# Fitting a nanobody to a Rap1a immunity protein domain

This site posed a mixed chemical problem. Its helices presented greasy side chains close to lysines and arginines, while a serine- and glycine-containing loop offered backbone for hydrogen bonding. A binder had to cover the nonpolar surface without leaving polar groups stranded.

The target was a Rap1a immunity protein domain-containing protein from an unclassified Sphingomonas, possibly just one domain of it, and the binder was a 120-residue nanobody. All structures and binding outcomes here were computed, and none came from an assay.

Target sequence: MSVGTFLTRADALKAQGIGAMLSPEFAALRDEAKAATRQLRAEDEARRAAGKRPIACVPEGSSVGIMKMLDGLNALSPAEKKQPLKDGYARVLAKRYPCG

Starting nanobody: EVQLVESGGGLVQAGGSLRLSCAASGFDVGDAFVYWYRQAPGKEREWVAAILIFGGIDYADSVKGRFTISRDNSKNTVYLQMNSLKPEDTAVYYCNVVYIDFDGETERYWGQGTQVTVSS

Predicted structure:
């Protein structure tokens, strides 16, 4: 799923009101976010094993909610929004938690 | 560590007003669905009001027009303004939060409750 598609579907979910959490669409978007973060964690582990800089340096105990992530994804360029959701997540986390 | 602390309950005469607070720590209330529930003695817990992560607001029919839910993200607090209180509004009021992390994981938290007593 691209960043742009994820954002469009998240926006459509906003209109559903109080029952949105119970919808199949919420579950589908949650699963896409989980898949993206699993892939990103795997890439970070591979980078560390190769002696490379991690994608991002998120402090332990940090709490980053979905709305902060959505805001970051919405701020990406049109070209970046065509990329896989994992790459958008990587961009947002690297900007928010740089390793340096 | 996540904590929810309700406050603002008390004894009030019918027709009076109270403002309940649900102060959160350990997460941002802007990343959560926030609900108010109430439970009267011997009754099941019932939903009262909701404020959604996108700002949508809804109320139970029994409180519509009398209660107002709001959120102050700068204070990480959700409020329930209760006006024109009736004896049937007497209950323990609970804040319930469903927090959504950036990886899509959800976590539910309950406050300890605050007693509201409306005398006739």
């Amino acid at each position: 799923m691209s960043v742009g598609t994820f954002l469009t579907r998240a926006d459509a979910l906003k209109a559903q009101g109080i029952g949105a959490m119970l919808s199949p669409e919420f579950a589908a978007l949650r699963d896409e976010a989980k898949a993206a973060t699993r892939q990103l964690r795997a890439e970070d582990e591979a980078r560390r094993a190769a002696g490379k800089r991690p994608i991002a340096c998120v402090p332990e105990g940090s709490s980053v909610g979905i709305m902060k992530m959505l805001d970051g994804l919405n701020a990406l360029s049109p070209a970046e929004k065509k990329q896989p959701l994992k790459d958008g997540y990587a961009r947002v986390l690297a900007k928010r938690y740089p390793c340096g | 560590e996540v904590q929810l602390v309700e406050s603002g309950g008390g004894l009030v005469q019918a027709g009076g007003s109270l403002r309940l607070s649900c102060a959160a720590s350990g997460f941002d209330v802007g990343d959560a669905f926030v609900y108010w529930y109430r439970q009267a003695p011997g009754k099941e817990r019932e939903w009262v009001a909701a404020i959604l992560i996108f700002g949508g607001i809804d109320y139970a029919d029994s409180v519509k027009g009398r209660f107002t839910i709001s959120r102050d993200n700068s204070k990480n607090t959700v409020y329930l303004q209760m006006n024109s209180l009736k004896p049937e509004d007497t209950a323990v009021y609970y804040c319930n939060v469903v927090y959504i992390d950036f990886d899509g994981e959800t976590e539910r938290y309950w406050g300890q409750g605050t007693q509201v007593t409306v005398s006739s």

Numbering runs sequentially along each chain and follows no antibody scheme. Every mutation was in the binder, and each mutant was built on the running best.

## 1. F27G and Y99R

In CDR1, F27 only grazed target S63. In CDR3, Y99 hydrogen-bonded to target S63 and the G65 backbone, and lay against G65. Set beside the starting design, the mutant was predicted to bind about the same, so it was not kept. G27 had no stable contact, and R99 bonded to the S63 backbone. Contacts came and went elsewhere, perhaps cancelling out.

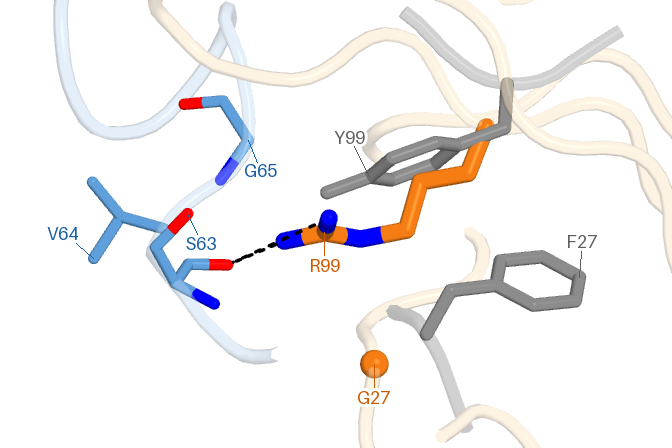
Y99R and F27G near target S63, V64 and G65, with old side chains gray, new ones orange and target residues blue. Only one of the repeated predictions is pictured each time, with dashes for its possible hydrogen bonds; a bond that most other predictions lack is treated as absent in the text.

## 2. F54W

F54, in CDR2, rested against target K14, M67 and L70. With F54W, predicted affinity rose, and this became the running best. W54 lay against target L13, K14 and A20, while binder D31 and Y99 gained hydrogen bonds to the target backbone. The broader indole probably covered this largely nonpolar patch better.

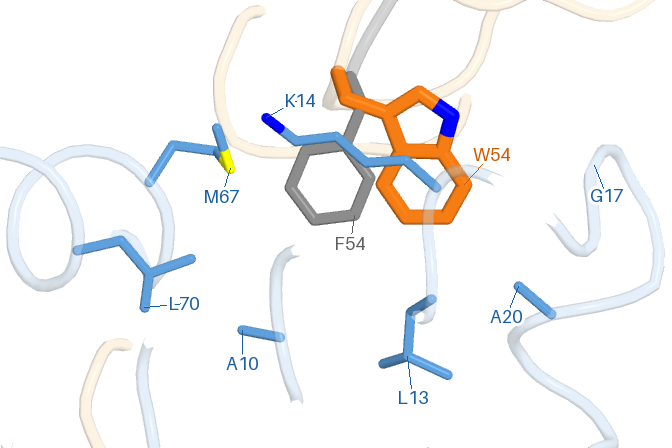
F54W among target L13, K14, A20, M67 and L70.

## 3. D28E and G30L

In CDR1, D28 formed a salt bridge with target K68, and G30 brushed M67. Together, the mutations appeared to disfavor binding in the model and were dropped. E28 kept the bridge and L30 reached M67, but binder D31 lost its own bridge to K68. Either change may have unsettled the loop.

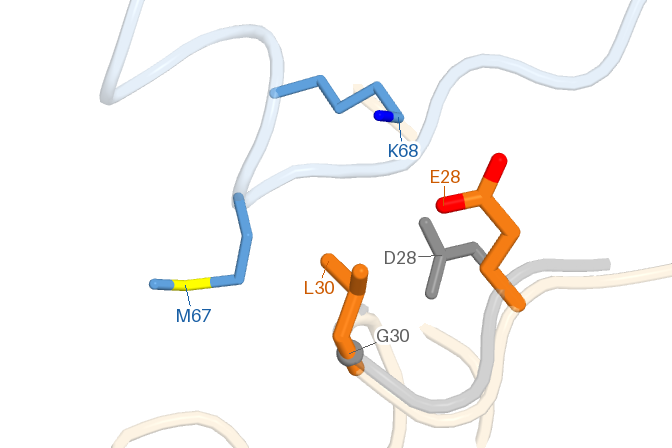
D28E and G30L beside target M67 and K68.

## 4. W54F and I100L

W54 covered target L13, K14 and A20. I100, in CDR3, touched target F26 and I66 and paired backbones with I66. This mutant was predicted to bind more weakly than the running best. L100 kept the same partners, while F54 traded A20 for M67. Given mutant 2, losing the indole was the likelier cause.

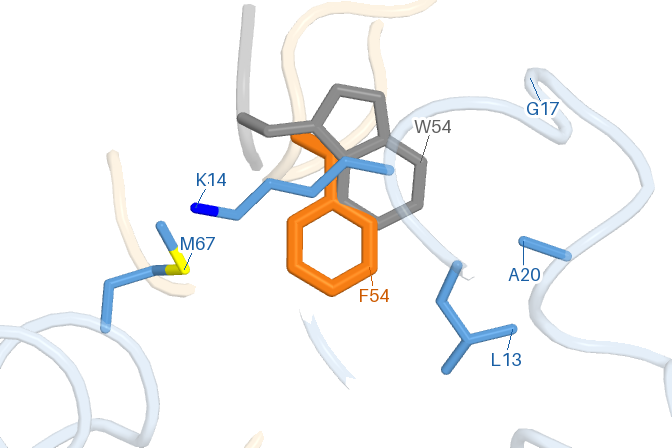
W54F beside target L13, K14, A20 and M67.

## 5. Y99W and F102I

Y99 hydrogen-bonded along target S63 to G65. F102, also in CDR3, nestled among target T37, V64, M69, Y89 and L93, its backbone bonding to V64 and Y89. Predicted affinity held steady, and the running best stayed. W99 lay along the loop without the hydrogen bonds, and I102 lost its packing against Y89 but kept both backbone bonds. Nonpolar contact may have compensated.

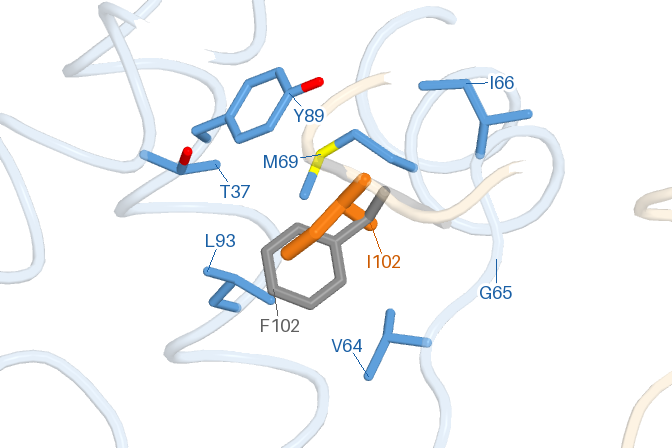
F102I among target T37, V64, M69, Y89 and L93.

## 6. Y99D and R108P

Y99 held the target's S63 to G65 loop, while R108, late in CDR3, scarcely reached target M21. The pair appeared to disfavor binding strongly in the model. No reliable pose emerged, so contacts could not explain it. Aspartate may have been too short for the loop, or proline may have distorted CDR3.

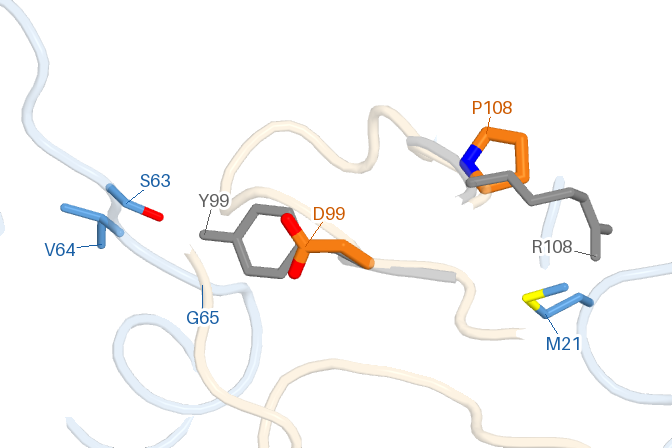
Y99D and R108P with target M21, S63, V64 and G65.

## 7. I53F and D101F

I53, in CDR2, touched target M67, and D101, in CDR3, skimmed V64 to I66. The mutant and the running best were predicted to bind about equally, so neither mutation was kept. F53 spread onto target I66 and L70, while F101 stayed peripheral. Binder D31 and Y99 each lost a bond to the target backbone, possibly offsetting the extra packing.

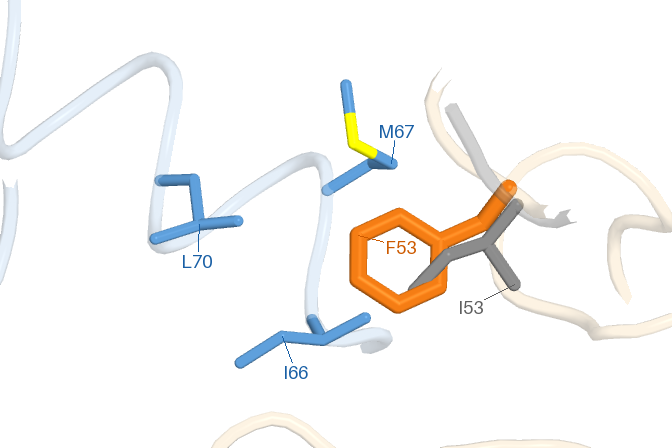
I53F beside target I66, M67 and L70.

## 8. F27E and Y99E

F27 lay at the fringe near target S63, and Y99 bonded along the same loop. With two glutamates in their place, predicted affinity fell. E27 remained marginal and E99 had no lasting contact. A carboxylate was probably a poor substitute for the ring against this uncharged loop.

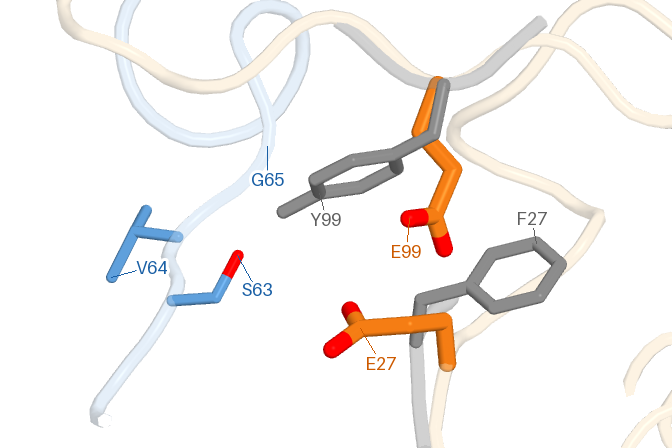
Y99E and F27E near target S63, V64 and G65.

## 9. Y99N and F102M

Y99 lay against target G65, and F102 filled the pocket around target V64, M69 and Y89. In combination, these mutations appeared to disfavor predicted binding. M102 preserved all of phenylalanine's contacts, whereas N99 lost hold of the target. That pointed toward the shorter side chain at 99, although neither mutation was tested alone.

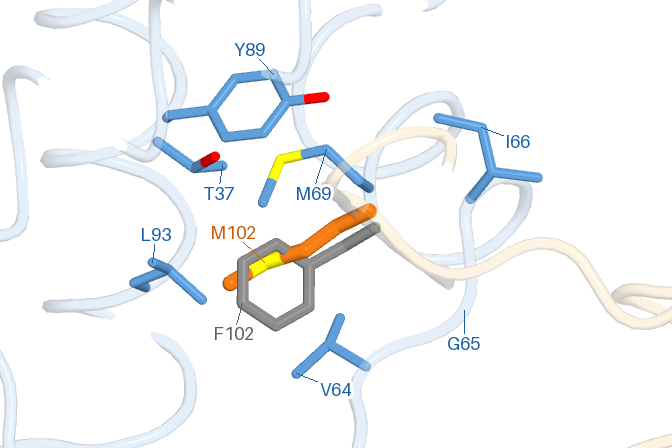
F102M among target T37, V64, M69, Y89 and L93.

## 10. D28E and W54L

D28 paired with target K68, and W54 covered L13, K14 and A20. This mutant was predicted to bind far more weakly than the running best. E28 kept its salt bridge, but L54 touched only K14 and M67, and binder D31 lost both its bonds to K68. Leucine was probably too small, though D28E had also accompanied the loss of D31's bridge in mutant 3.

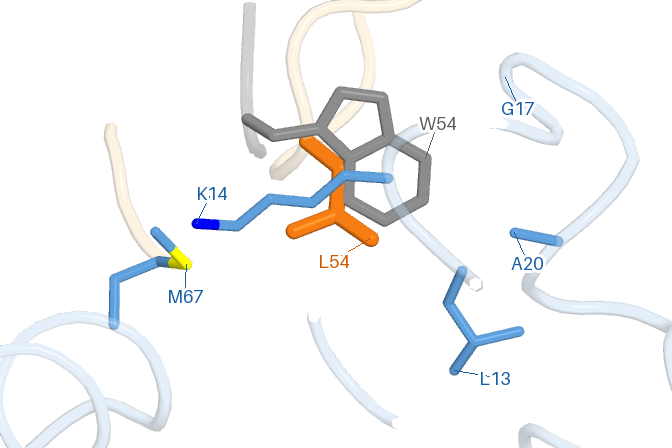
W54L beside target L13, K14, A20 and M67.

## 11. Y99Q and D103L

Y99 bonded along the target loop. D103, in CDR3, formed a salt bridge with target R41, paired backbones with K34 and touched T37. Predicted affinity fell sharply. Q99 retained only a bond to S63, and L103 only the T37 contact. Leucine could not answer arginine's charge, and both losses plausibly contributed.

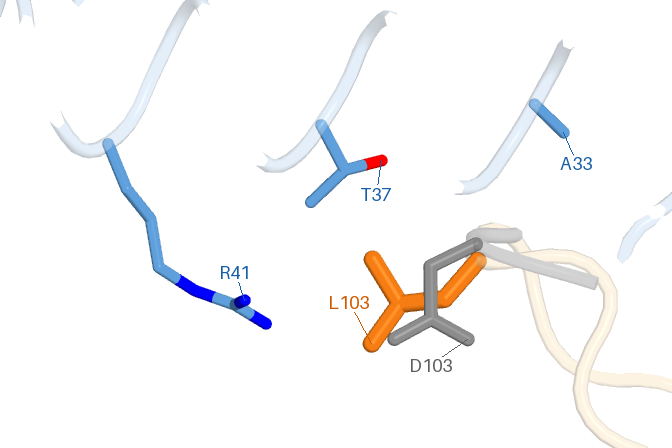
D103L beside target A33, T37 and R41.

## 12. L52D and F102Y

L52, in CDR2, rested on target G17 and I18, and F102 occupied the pocket by target M69 and Y89. The pair appeared to favor binding in the model and joined the running best. Both new residues kept their predecessors' partners, and binder F33 replaced Y35 against target I18. These contacts did not explain the gain or show which mutation supplied it.

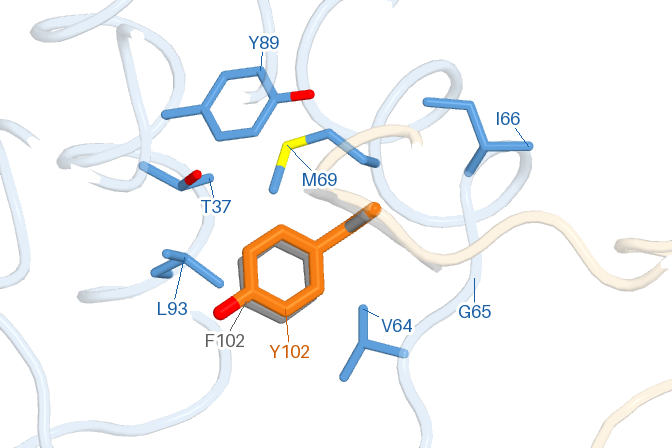
F102Y among target T37, V64, M69, Y89 and L93.

## 13. D101G and Y102W

D101 skimmed target V64 to I66, while Y102 sat in the pocket. Against the running best, the mutant was predicted to bind about the same and was set aside. G101 stayed marginal, and W102 added target V58 while keeping the backbone bonds. The pocket seemed to accept a larger ring without clearly rewarding it.

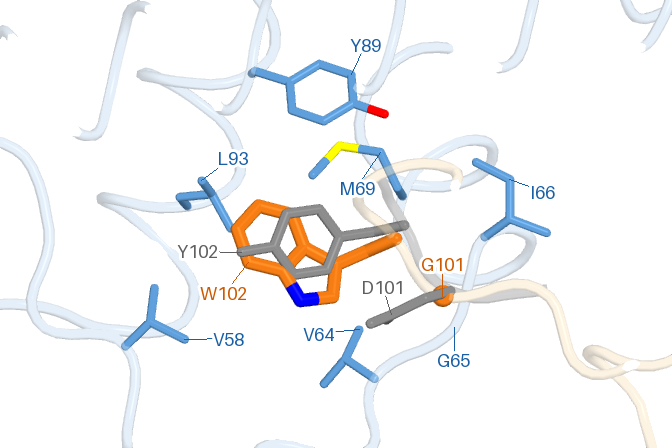
Y102W and D101G near target V58, V64, M69, Y89 and L93.

## 14. D31S and I53F

D31, in CDR1, touched target G65, bonded to the M67 backbone and formed a salt bridge with K68. I53 touched M67 alone. Predicted affinity rose, and both mutations were carried forward. S31 gave up the bridge but added a bond to the I66 backbone, and F53 contacted target F26, I66 and M67. I53F had brought no gain alongside D101F in mutant 7, so serine or the changed background may have mattered.

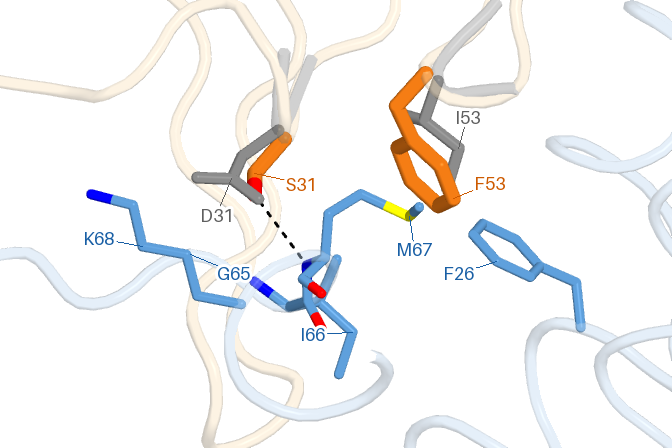
D31S and I53F beside target F26, G65, I66, M67 and K68.

## 15. D101A

D101 made only glancing contact with target S63 to I66. Taken on its own, D101A appeared to be binding-neutral in the model and was not kept. A101 was similarly peripheral, suggesting that the carboxylate had contributed little.

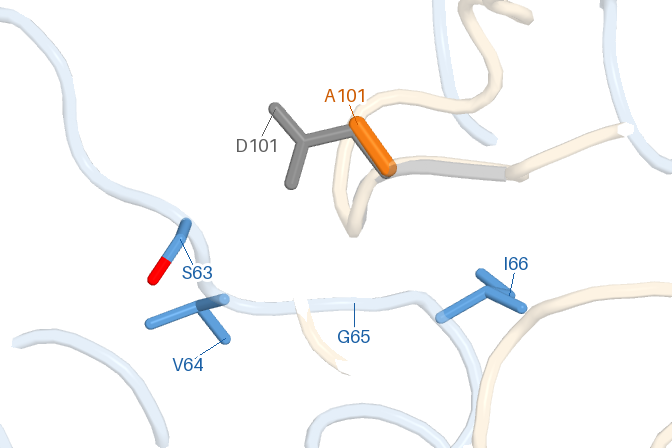
D101A near target S63, V64, G65 and I66.

## 16. I100F and D101H

I100 touched target F26 and I66 and paired backbones with I66, while D101 stayed at the margin. The mutant was predicted to bind more tightly and became the running best. F100 kept those contacts and added target M21 and R30, whereas H101 only brushed the loop. The ring at 100 was the likelier contributor, though it was never isolated.

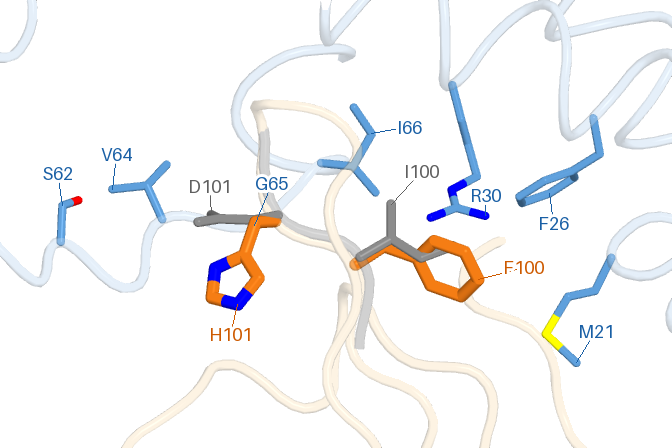
I100F and D101H near target M21, F26, R30, V64 and I66.

## 17. D52M and Y102F

D52 touched target I18, and Y102 sat against V64, M69, Y89 and L93. Predicted affinity fell, and the running best stood. Both replacements kept the same partners, but binder F33, Y35 and W54 lost contact with target I18, M21 and L13, respectively. As in mutant 12, the model preferred D52 with Y102, for no obvious local reason.

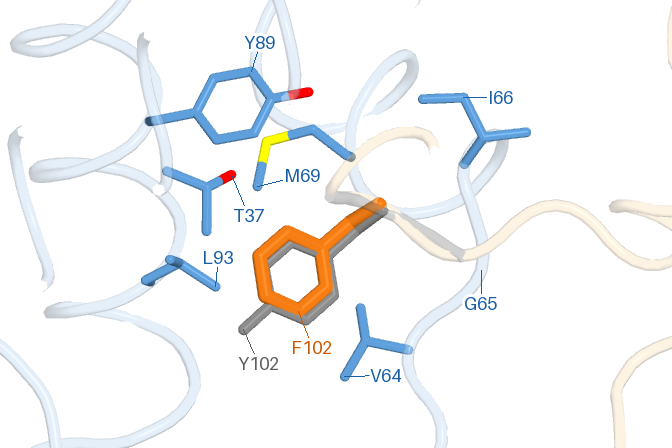
Y102F among target V64, M69, Y89 and L93.

## The best design and what this target wants

Mutant 16 was the overall best, carrying D31S, L52D, I53F, F54W, I100F, D101H and F102Y. It had a confidently modelled interface and was predicted to bind far better than the starting design.

Final nanobody: EVQLVESGGGLVQAGGSLRLSCAASGFDVGSAFVYWYRQAPGKEREWVAAIDFWGGIDYADSVKGRFTISRDNSKNTVYLQMNSLKPEDTAVYYCNVVYFHYDGETERYWGQGTQVTVSS

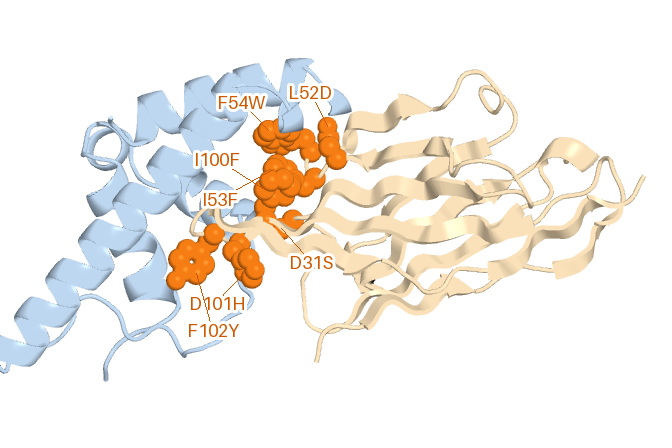
The whole final complex, with the target pale blue, the binder pale orange and side chains that differ from the start as orange spheres.

The predictions favored aromatic coverage of the target's nonpolar surface. Tryptophan at binder position 54, against target L13 and K14, had the only gain traced to a single mutation. Phenylalanines at 53 and 100, around target F26 and I66, each arrived with a partner mutation, as did the serine at 31 that bonded to the target backbone.

CDR3 carried much of the interface. The predictions favored a large side chain at 99, with tyrosine retained and tryptophan or arginine tolerated in double mutants. Backbone bonds from 100 and 102 to target I66, V64 and Y89 persisted across substitutions. Position 102 accepted several bulky side chains, with tyrosine favored alongside D52, and 101 was permissive. Acids at 103 and 105 matched target R41 and K34, whereas D31's bridge to target K68 seemed dispensable.

The predictions argued against shrinking 54, placing an acid or amide at 99, lengthening D28 or putting leucine at 103, though most of that evidence came from paired mutations.